# A nanobody against a bacterial nucleotidyltransferase domain

The surface covered by this nanobody lay on a bacterial polymerase beta nucleotidyltransferase domain-containing protein. It was formed by two helical stretches and their neighboring loops, which presented leucine, isoleucine and phenylalanine side chains among polar and charged ones.

Target sequence: MNKIIYLISTHINIFELFTEVYIFGSIVKNSEFPNDIDLLLVYEEYTKEIENEKNIIDEFLATLFKLEIDITLLSEKELMQTNFLEKISFNYQKLK

Starting nanobody: QVQLQESGGGLVQAGGSLRLSCAASGTSISDKVPGWYRQAPGKEREFVAAISAKGYAFYADSVKGRFTISRDNAKNTVYLQMNSLKPEDTAVYYCAVEDVDVRRGNFNTYWGQGTQVTVSS

A model of the two together, with the target as the first chain:
Amino acid sequence: MNKIIYLISTHINIFELFTEVYIFGSIVKNSEFPNDIDLLLVYEEYTKEIENEKNIIDEFLATLFKLEIDITLLSEKELMQTNFLEKISFNYQKLK
Amino acid sequence: QVQLQESGGGLVQAGGSLRLSCAASGTSISDKVPGWYRQAPGKEREFVAAISAKGYAFYADSVKGRFTISRDNAKNTVYLQMNSLKPEDTAVYYCAVEDVDVRRGNFNTYWGQGTQVTVSS
């Protein structure tokens, strides 16, 4: 198991406000030396709390891994309407 | 050598309170993610709480609202205030510090020896 993905999974409770969480990008494509960690966080309804929690998660994971964290936020509606997962060629791991 | 020493465990009646401390030496916690875990007899070790460098706290659902994690970077120490204790909180409590640097290939989790918490009904 990838050590980064494993460690994120042990802290899965940081994502409690989000309905789905995906990790994608170079780490899923078996890069040994990722420059960043790409996350998709999916929410049901936008609130200011969602934006604040995204920033908190960014700080937490950046501190944990000492890497840049690239967070994409989509609503459930936007996830379906944009075909985001298809556009990344289904190269992801669903964490939640 | 990195060492984590837990203290503050003991026997307490249900509804009571305890405060756990974890003193770190050999590393600074200021840029790391300390946390608390627990293991009851015959069960897997489970997450309890973690705290970010900026002080944002995350909790397992089973302890939310009852436990409070905090850190004191000047004392290199992490605390767990446990209120409204229940018999199901009985476990060995472990302090852990995640010391990870992906670009340097460093993936270390440091663990304490554990402190017993026993909650009697």

All structures and binding effects described here were computed, and none was measured in an experiment. Numbering runs sequentially along each chain and follows no antibody scheme.

At the start, the binder's CDR1 and CDR2 loops lay along the target helix bearing Ile56, Glu59, Phe60, Thr63 and Leu64. CDR3 reached the target's Lys3, Ile4, Pro34 and the stretch from Leu64 to Leu67. Each round made one or more substitutions in the parent sequence, meaning the best binder up to that point.

## Round 1: Glutamate in place of Arg103

This charge reversal in CDR3 was predicted to be neutral, and the parent sequence was kept. Arginine had rested against the target's Leu67, whereas glutamate found no lasting partner. That contact apparently contributed little.

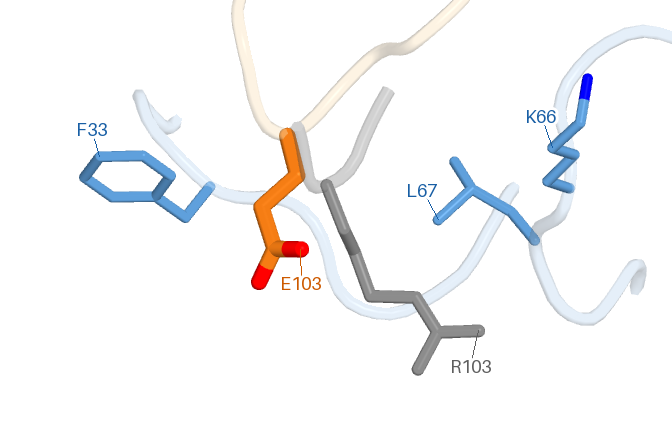
Glutamate (new, orange) in place of Arg103 (old, gray), with target Phe33, Lys66 and Leu67 (blue). Only one of the repeated predictions is pictured each time, with dashes for its possible hydrogen bonds; the discussion ignores those that don't recur across predictions.

## Round 2: Isoleucine in place of Phe58

Predicted affinity rose with this CDR2 substitution, and the variant became the parent sequence. Phenylalanine had touched the target's Ile14, Ile56 and Phe60. Isoleucine kept the contacts with Ile14 and Phe60, while the binder's Tyr56 gained one with target Glu59. A smaller, branched side chain may have fitted this nonpolar patch more comfortably than a ring.

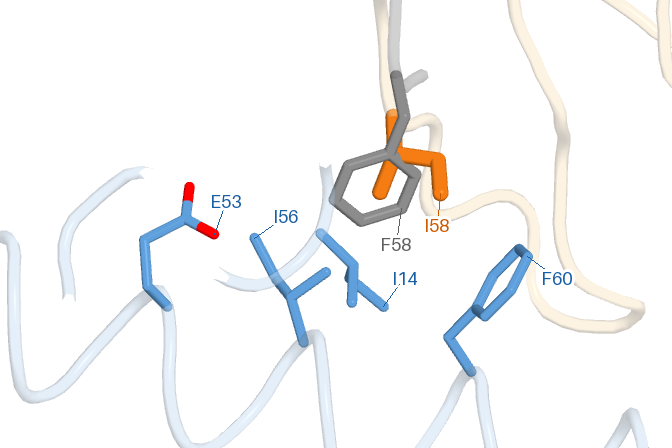
Isoleucine in place of Phe58, with target Ile14, Glu53, Ile56 and Phe60.

## Round 3: Glutamine in place of Val33

This CDR1 variant scored about level with the parent sequence and was set aside. Valine had lain against the target's Phe60, Thr63 and Leu64. Glutamine gave up Leu64 but added a hydrogen bond to the Phe60 backbone. Elsewhere, binder Glu98 gained a hydrogen bond to target His11, while some packing against target His11 and Phe60 disappeared. The gains and losses may have canceled.

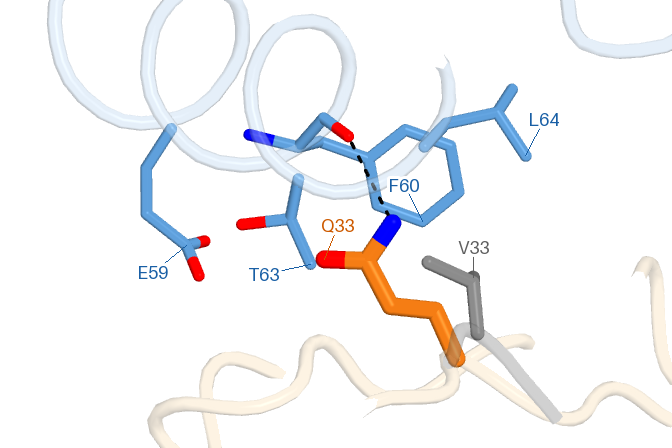
Glutamine in place of Val33, with target Glu59, Phe60, Thr63 and Leu64.

## Round 4: Threonine in place of Ser52, glutamine in place of Glu98, glutamate in place of Arg104

Together these substitutions were computed to be favorable, and all three entered the parent sequence. Serine had hydrogen-bonded to target Glu59 and touched Phe60, whereas threonine leaned on target Thr63. Glutamine kept glutamate's contact with target Leu64, and position 104 had no stable partner before or after.

The binder's framework also engaged more closely, with Tyr37 meeting target His11, and Phe47 touching target Ile14 and forming a backbone hydrogen bond with target Asn13. Some CDR2 packing was lost, as was a close approach of like charges between binder Asp61 and target Glu16. This round alone could not apportion the credit.

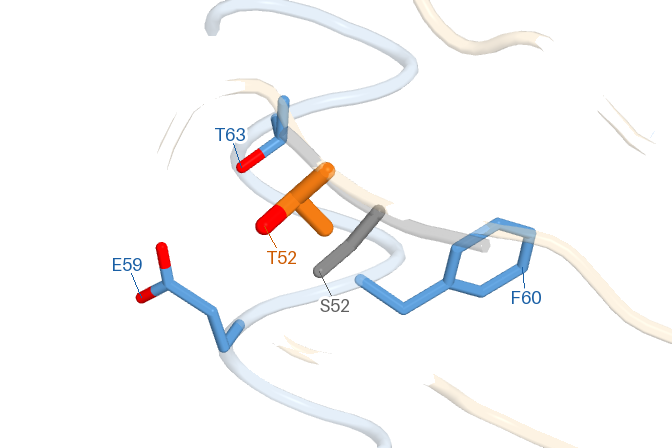
Threonine in place of Ser52, with target Glu59, Phe60 and Thr63.

## Round 5: Tyrosine in place of Phe107

Predicted binding was essentially unchanged, so phenylalanine stayed. Both rings lay against the target's Lys3 and Ile4, suggesting that this CDR3 site had room for a hydroxyl but no particular use for it.

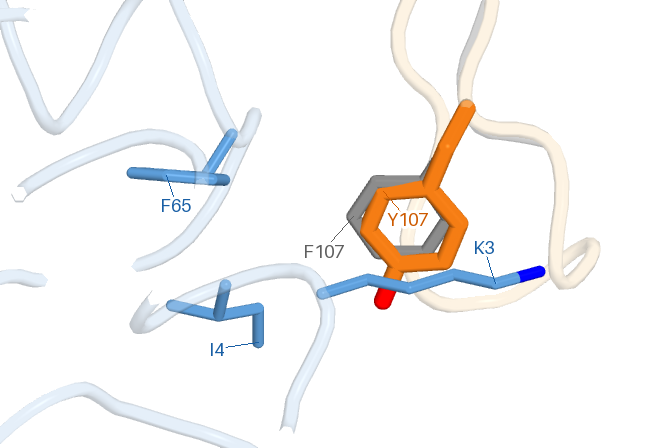
Tyrosine in place of Phe107, with target Lys3, Ile4 and Phe65.

## Round 6: Tyrosine in place of Ile58

Predicted affinity fell sharply, and isoleucine was retained. In the parent sequence it now touched the target's Ile14, Ile56, Ile57 and Phe60. Tyrosine exchanged the packing against Ile57 for a hydrogen bond to that residue's backbone. Binder Thr52 gained contacts with target Glu59 and Phe60, but the framework contacts acquired in round 4 vanished. As round 2 had suggested, a ring here may have been too bulky for the neighboring framework to settle against the target.

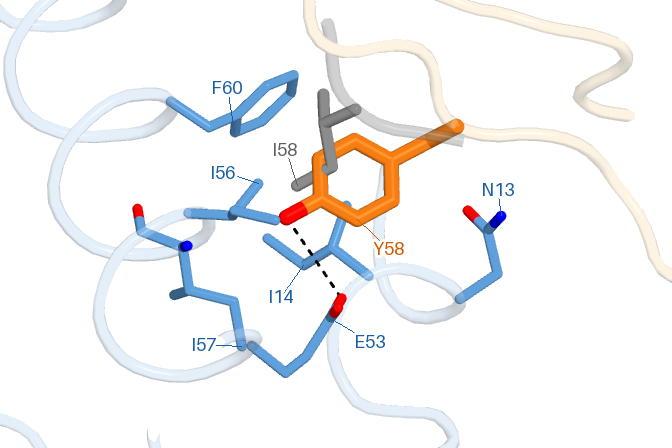
Tyrosine in place of Ile58, with target Ile14, Ile56, Ile57 and Phe60 among the residues drawn.

## Round 7: Glutamate in place of Gln98

This reversion was predicted to be strongly deleterious and was discarded. Glutamate kept the contact with target Leu64 and added a hydrogen bond to target His11. However, the binder's Tyr37 and Phe47 both lost their packing on that histidine, and Phe47 lost its bond to target Asn13. By isolating one substitution from round 4, this variant showed that position 98 mattered in this background. A carboxylate may have competed with the framework for the histidine, or been costly to bury beside a leucine.

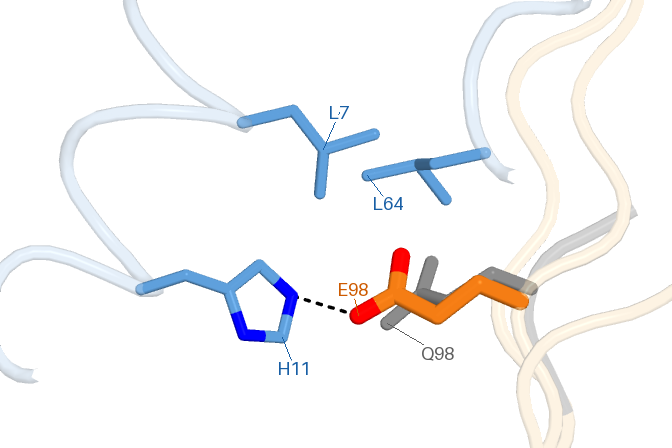
Glutamate in place of Gln98, with target Leu7, His11 and Leu64.

## Round 8: Histidine in place of Lys54, leucine in place of Ala57, aspartate in place of Ile58

This CDR2 combination scored below the parent sequence and was dropped. Histidine hydrogen-bonded to target Glu59, which lysine had only grazed, and leucine lost alanine's faint contact with target Ile56. Aspartate bonded to target His11 but no longer reached target Ile56 or Ile57, and binder Tyr37 lost hold of the histidine. A charge in the nonpolar patch was a plausible cause, although it was not tested alone.

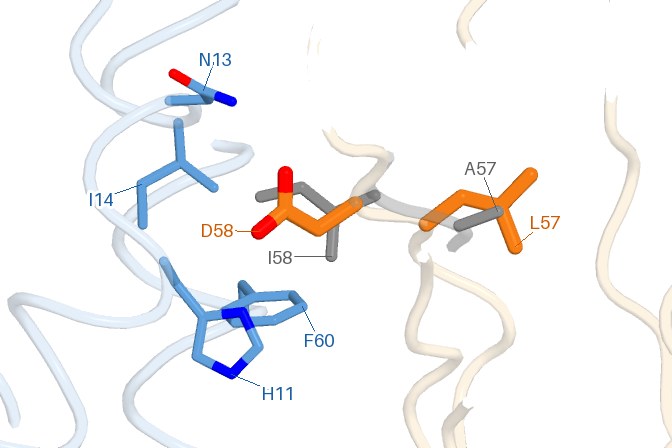
Aspartate in place of Ile58 and leucine in place of Ala57, with the old binder laid onto the new pose beside target His11, Asn13, Ile14 and Phe60.

## Round 9: Serine in place of Ala50, valine in place of Ala57, phenylalanine in place of Val100

Predicted binding was weaker, and none of the three was kept. Serine only brushed target Phe60, against which alanine had packed, and position 57 remained peripheral. Phenylalanine preserved the contacts of Val100 with target Leu64 and Phe65 and added Leu7, yet the framework contacts from round 4 were lost. Either polarity at position 50 or bulk at position 100 could have unsettled the fit.

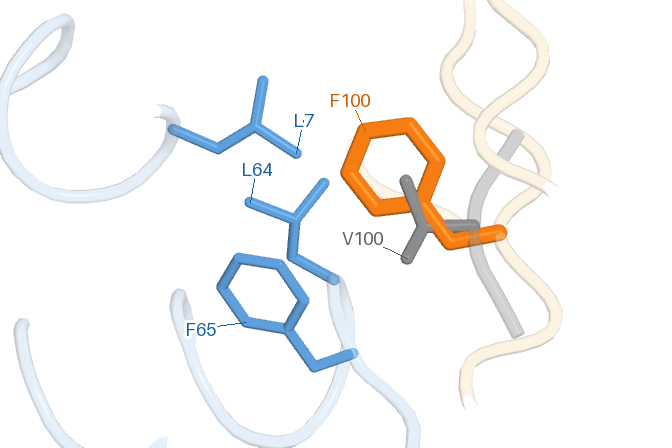
Phenylalanine in place of Val100, with target Leu7, Leu64 and Phe65.

## Round 10: Glutamate in place of Val100

The substitution was computed to be highly unfavorable, and valine stayed. Valine had nestled against the target's Leu64 and Phe65, whereas the variant could not be placed reliably on the target. Its contacts were therefore unknown, though stripping water from a carboxylate beside those nonpolar residues would probably be costly.

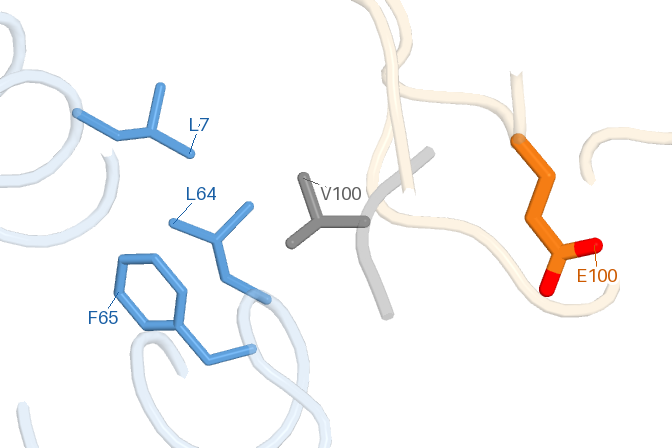
Glutamate in place of Val100, laid onto the earlier design's pose beside target Leu7, Leu64 and Phe65.

## Round 11: Glutamine in place of Phe107

The variant scored far below the parent sequence and went no further. Glutamine still touched target Lys3 but lost Ile4. Farther away, binder Phe47 parted from target Asn13 and Ile14, and binder Ala50 from target Phe60. The ring's hold on the isoleucine may thus have steadied the wider interface.

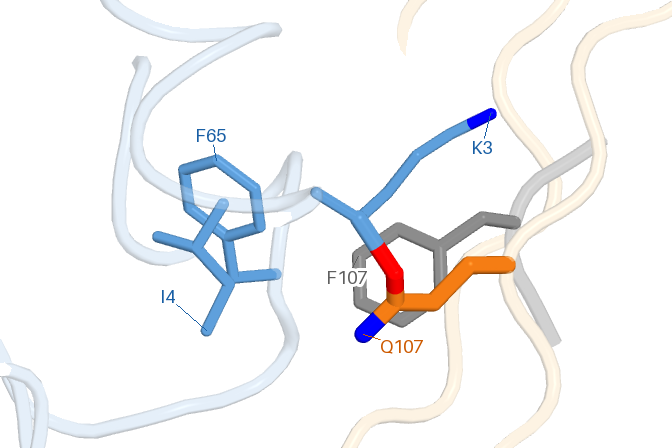
Glutamine in place of Phe107, with target Lys3, Ile4 and Phe65.

## Round 12: Arginine in place of Tyr56

This CDR2 substitution was predicted to be beneficial and joined the parent sequence. Tyrosine had simply rested on the target's Glu59. Arginine kept that packing and added a salt bridge, with no contacts changing elsewhere. The gain probably came from pairing opposite charges without disturbing the existing fit.

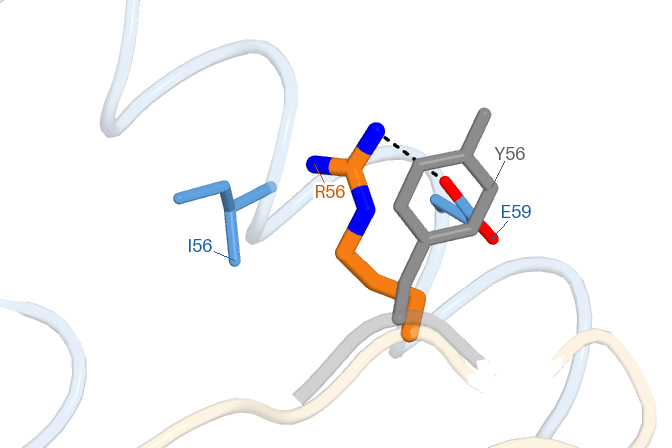
Arginine in place of Tyr56, with target Ile56 and Glu59.

## Round 13: Aspartate in place of Val33, isoleucine in place of Gln98, glutamate in place of Asp101

Predicted affinity fell steeply, leaving the parent sequence as it was. Binder Val33 had touched target Thr63 and Leu64, binder Gln98 the same leucine, and binder Asp101 target Lys66. The variant had no dependable binding geometry to compare. Charge at position 33, beside the leucine, was a reasonable suspect, but the three effects could not be separated.

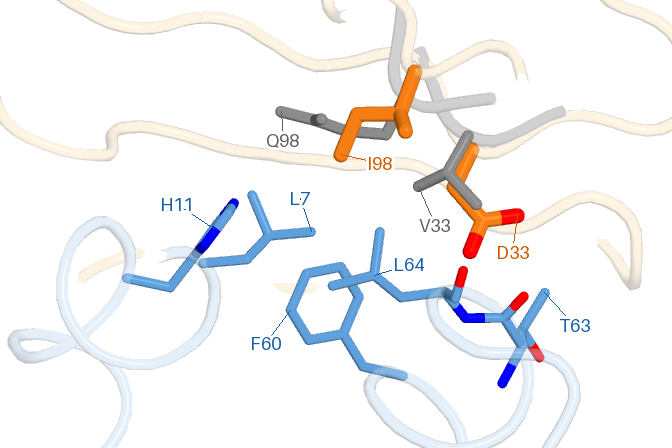
Aspartate in place of Val33 and isoleucine in place of Gln98, laid onto the earlier design's pose beside target Leu7, His11, Phe60, Thr63 and Leu64.

## Round 14: Threonine in place of Ala57

The computed effect was neutral, and alanine remained. Both side chains only skimmed target Ile56, as might be expected at the edge of an interface. Binder Val100 lost its contact with target Leu64 at no evident cost.

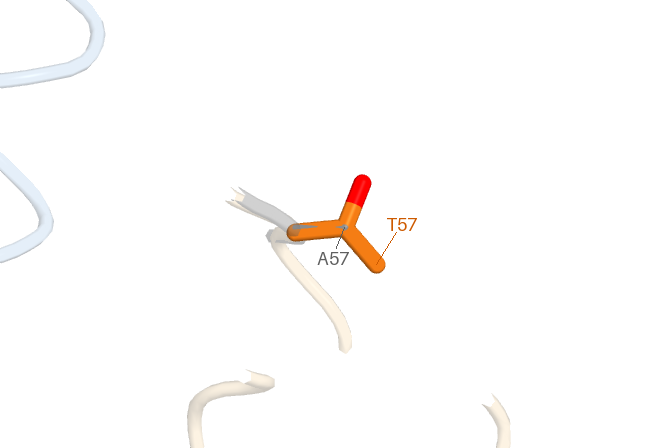
Threonine in place of Ala57, with no target residue near enough to be drawn.

## Round 15: Serine in place of Ala53

Predicted affinity held steady, and the substitution was not adopted. Serine, like alanine, made only glancing contact with target Thr63. The neighboring binder residue Thr52 gained a hydrogen bond to target Glu59, which brought no apparent benefit.

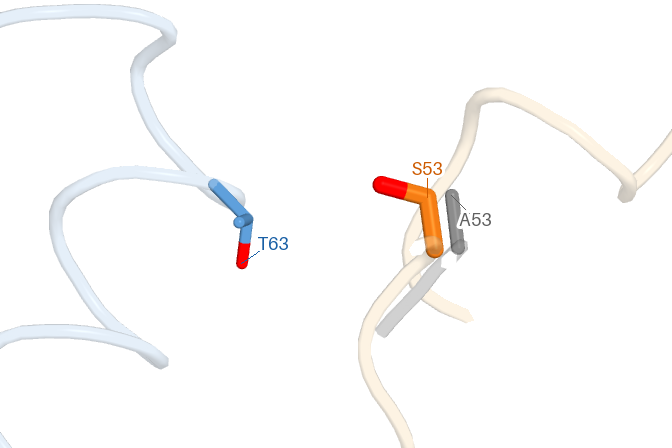
Serine in place of Ala53, with target Thr63.

## Round 16: Aspartate in place of Phe107

Predicted binding was much weaker, so phenylalanine was kept. Aspartate formed a salt bridge with target Lys3 but abandoned Ile4, and the binder's Phe47 and Ala50 lost the same contacts as in round 11. A charge pair seemingly could not compensate for the loss of aromatic packing.

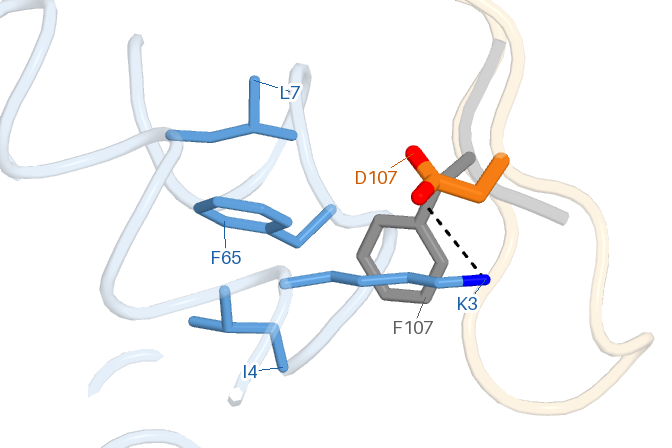
Aspartate in place of Phe107, with target Lys3, Ile4, Leu7 and Phe65.

## Round 17: Valine in place of Ile58, leucine in place of Gln98, leucine in place of Arg103

The combination scored on a par with the parent sequence and did not replace it. Valine held target Ile56 and Phe60 but fell short of Ile14 and Ile57. Leucine at position 98 maintained the contact with target Leu64, and leucine at 103 stayed on target Leu67 while losing the hydrogen bond that arginine now made to target Asn35. These aliphatic side chains appeared tolerable, although opposing effects could have been hidden.

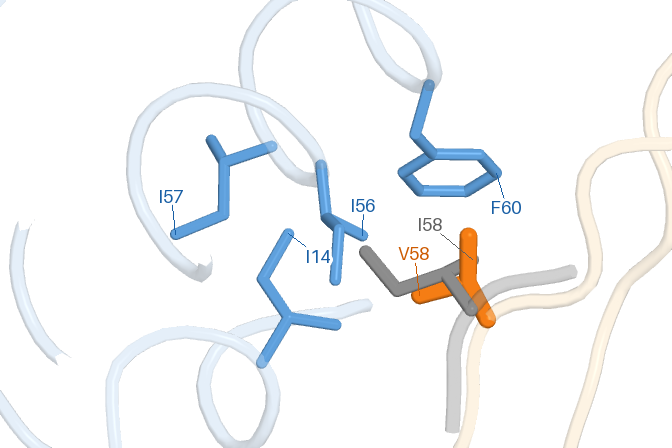
Valine in place of Ile58, with target Ile14, Ile56, Ile57 and Phe60.

## Round 18: Aspartate in place of Asn106

This CDR3 substitution was predicted to make little difference and was left out. Neither residue engaged the target consistently, which probably explained why the added charge was tolerated.

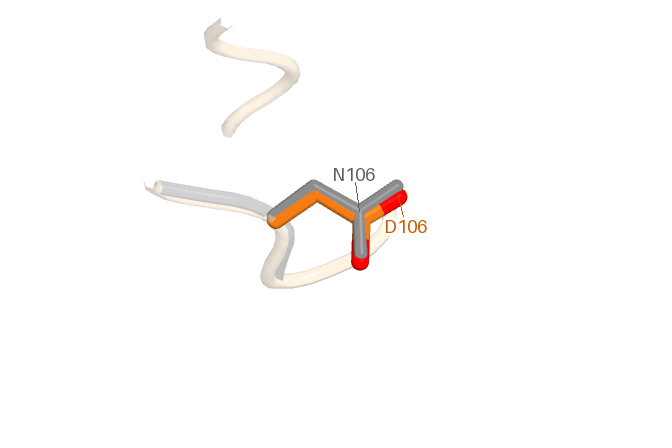
Aspartate in place of Asn106, with no target residue near enough to be drawn.

## Round 19: Tyrosine in place of Val102

The change was computed to be strongly unfavorable, and valine was retained. It had sat among the target's Ile4, Pro34, Phe65 and Leu67, with a hydrogen bond joining its backbone to that of Phe65. Tyrosine kept the other partners but lost both the packing and the bond to Phe65. The larger ring probably held the two backbones apart.

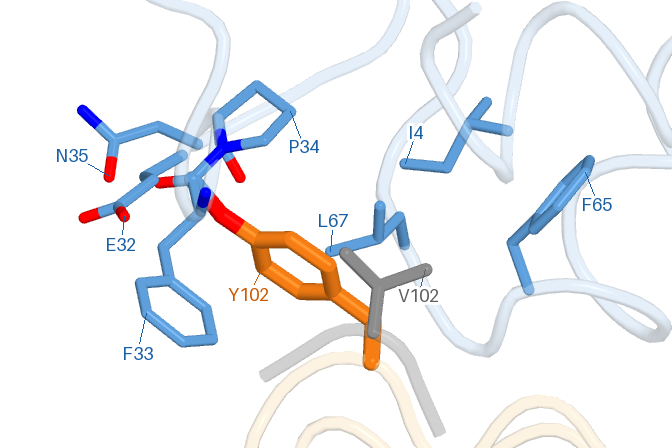
Tyrosine in place of Val102, with target Ile4, Pro34, Phe65 and Leu67 among the residues drawn.

## The final design

The best design was the parent sequence established in round 12, which scored far above the starting nanobody. It carried threonine in place of Ser52, arginine in place of Tyr56, isoleucine in place of Phe58, glutamine in place of Glu98 and glutamate in place of Arg104. Its interface was predicted with confidence.

Final sequence: QVQLQESGGGLVQAGGSLRLSCAASGTSISDKVPGWYRQAPGKEREFVAAITAKGRAIYADSVKGRFTISRDNAKNTVYLQMNSLKPEDTAVYYCAVQDVDVREGNFNTYWGQGTQVTVSS

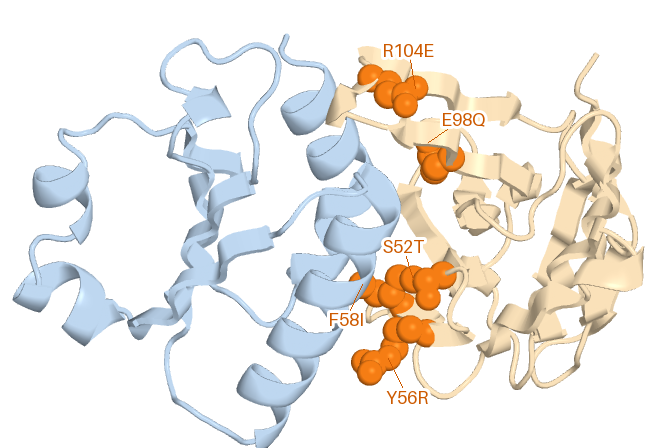
The final complex, with the target in pale blue, the binder in pale orange and the side chains that differ from the start as orange spheres.

## What this target wanted from a binder

The predictions favored nonpolar side chains sized to their sites. At binder position 58, that meant a branched aliphatic residue against target Ile14, Ile56, Ile57 and Phe60. In CDR3, it meant valines at 100 and 102 around target Phe65, with the backbone hydrogen bond from 102 intact, and phenylalanine or tyrosine at 107 over target Lys3 and Ile4.

Around this core, they favored arginine at binder position 56 to pair with target Glu59, and an uncharged residue at 98 beside target Leu64. The binder's framework residues Tyr37 and Phe47 also appeared important, since many lower-scoring variants lost some of their contacts with target His11, Asn13 and Ile14. Binder positions 53, 57, 103 and 106 tolerated the single substitutions tried, as did position 33 with glutamine.

The predictions argued against rings at binder positions 58 and 102, glutamate at 98 or 100, and polar, nonaromatic residues at 107. A new hydrogen bond or salt bridge did not by itself raise predicted affinity, and the clearest gain from one came where the existing packing was preserved.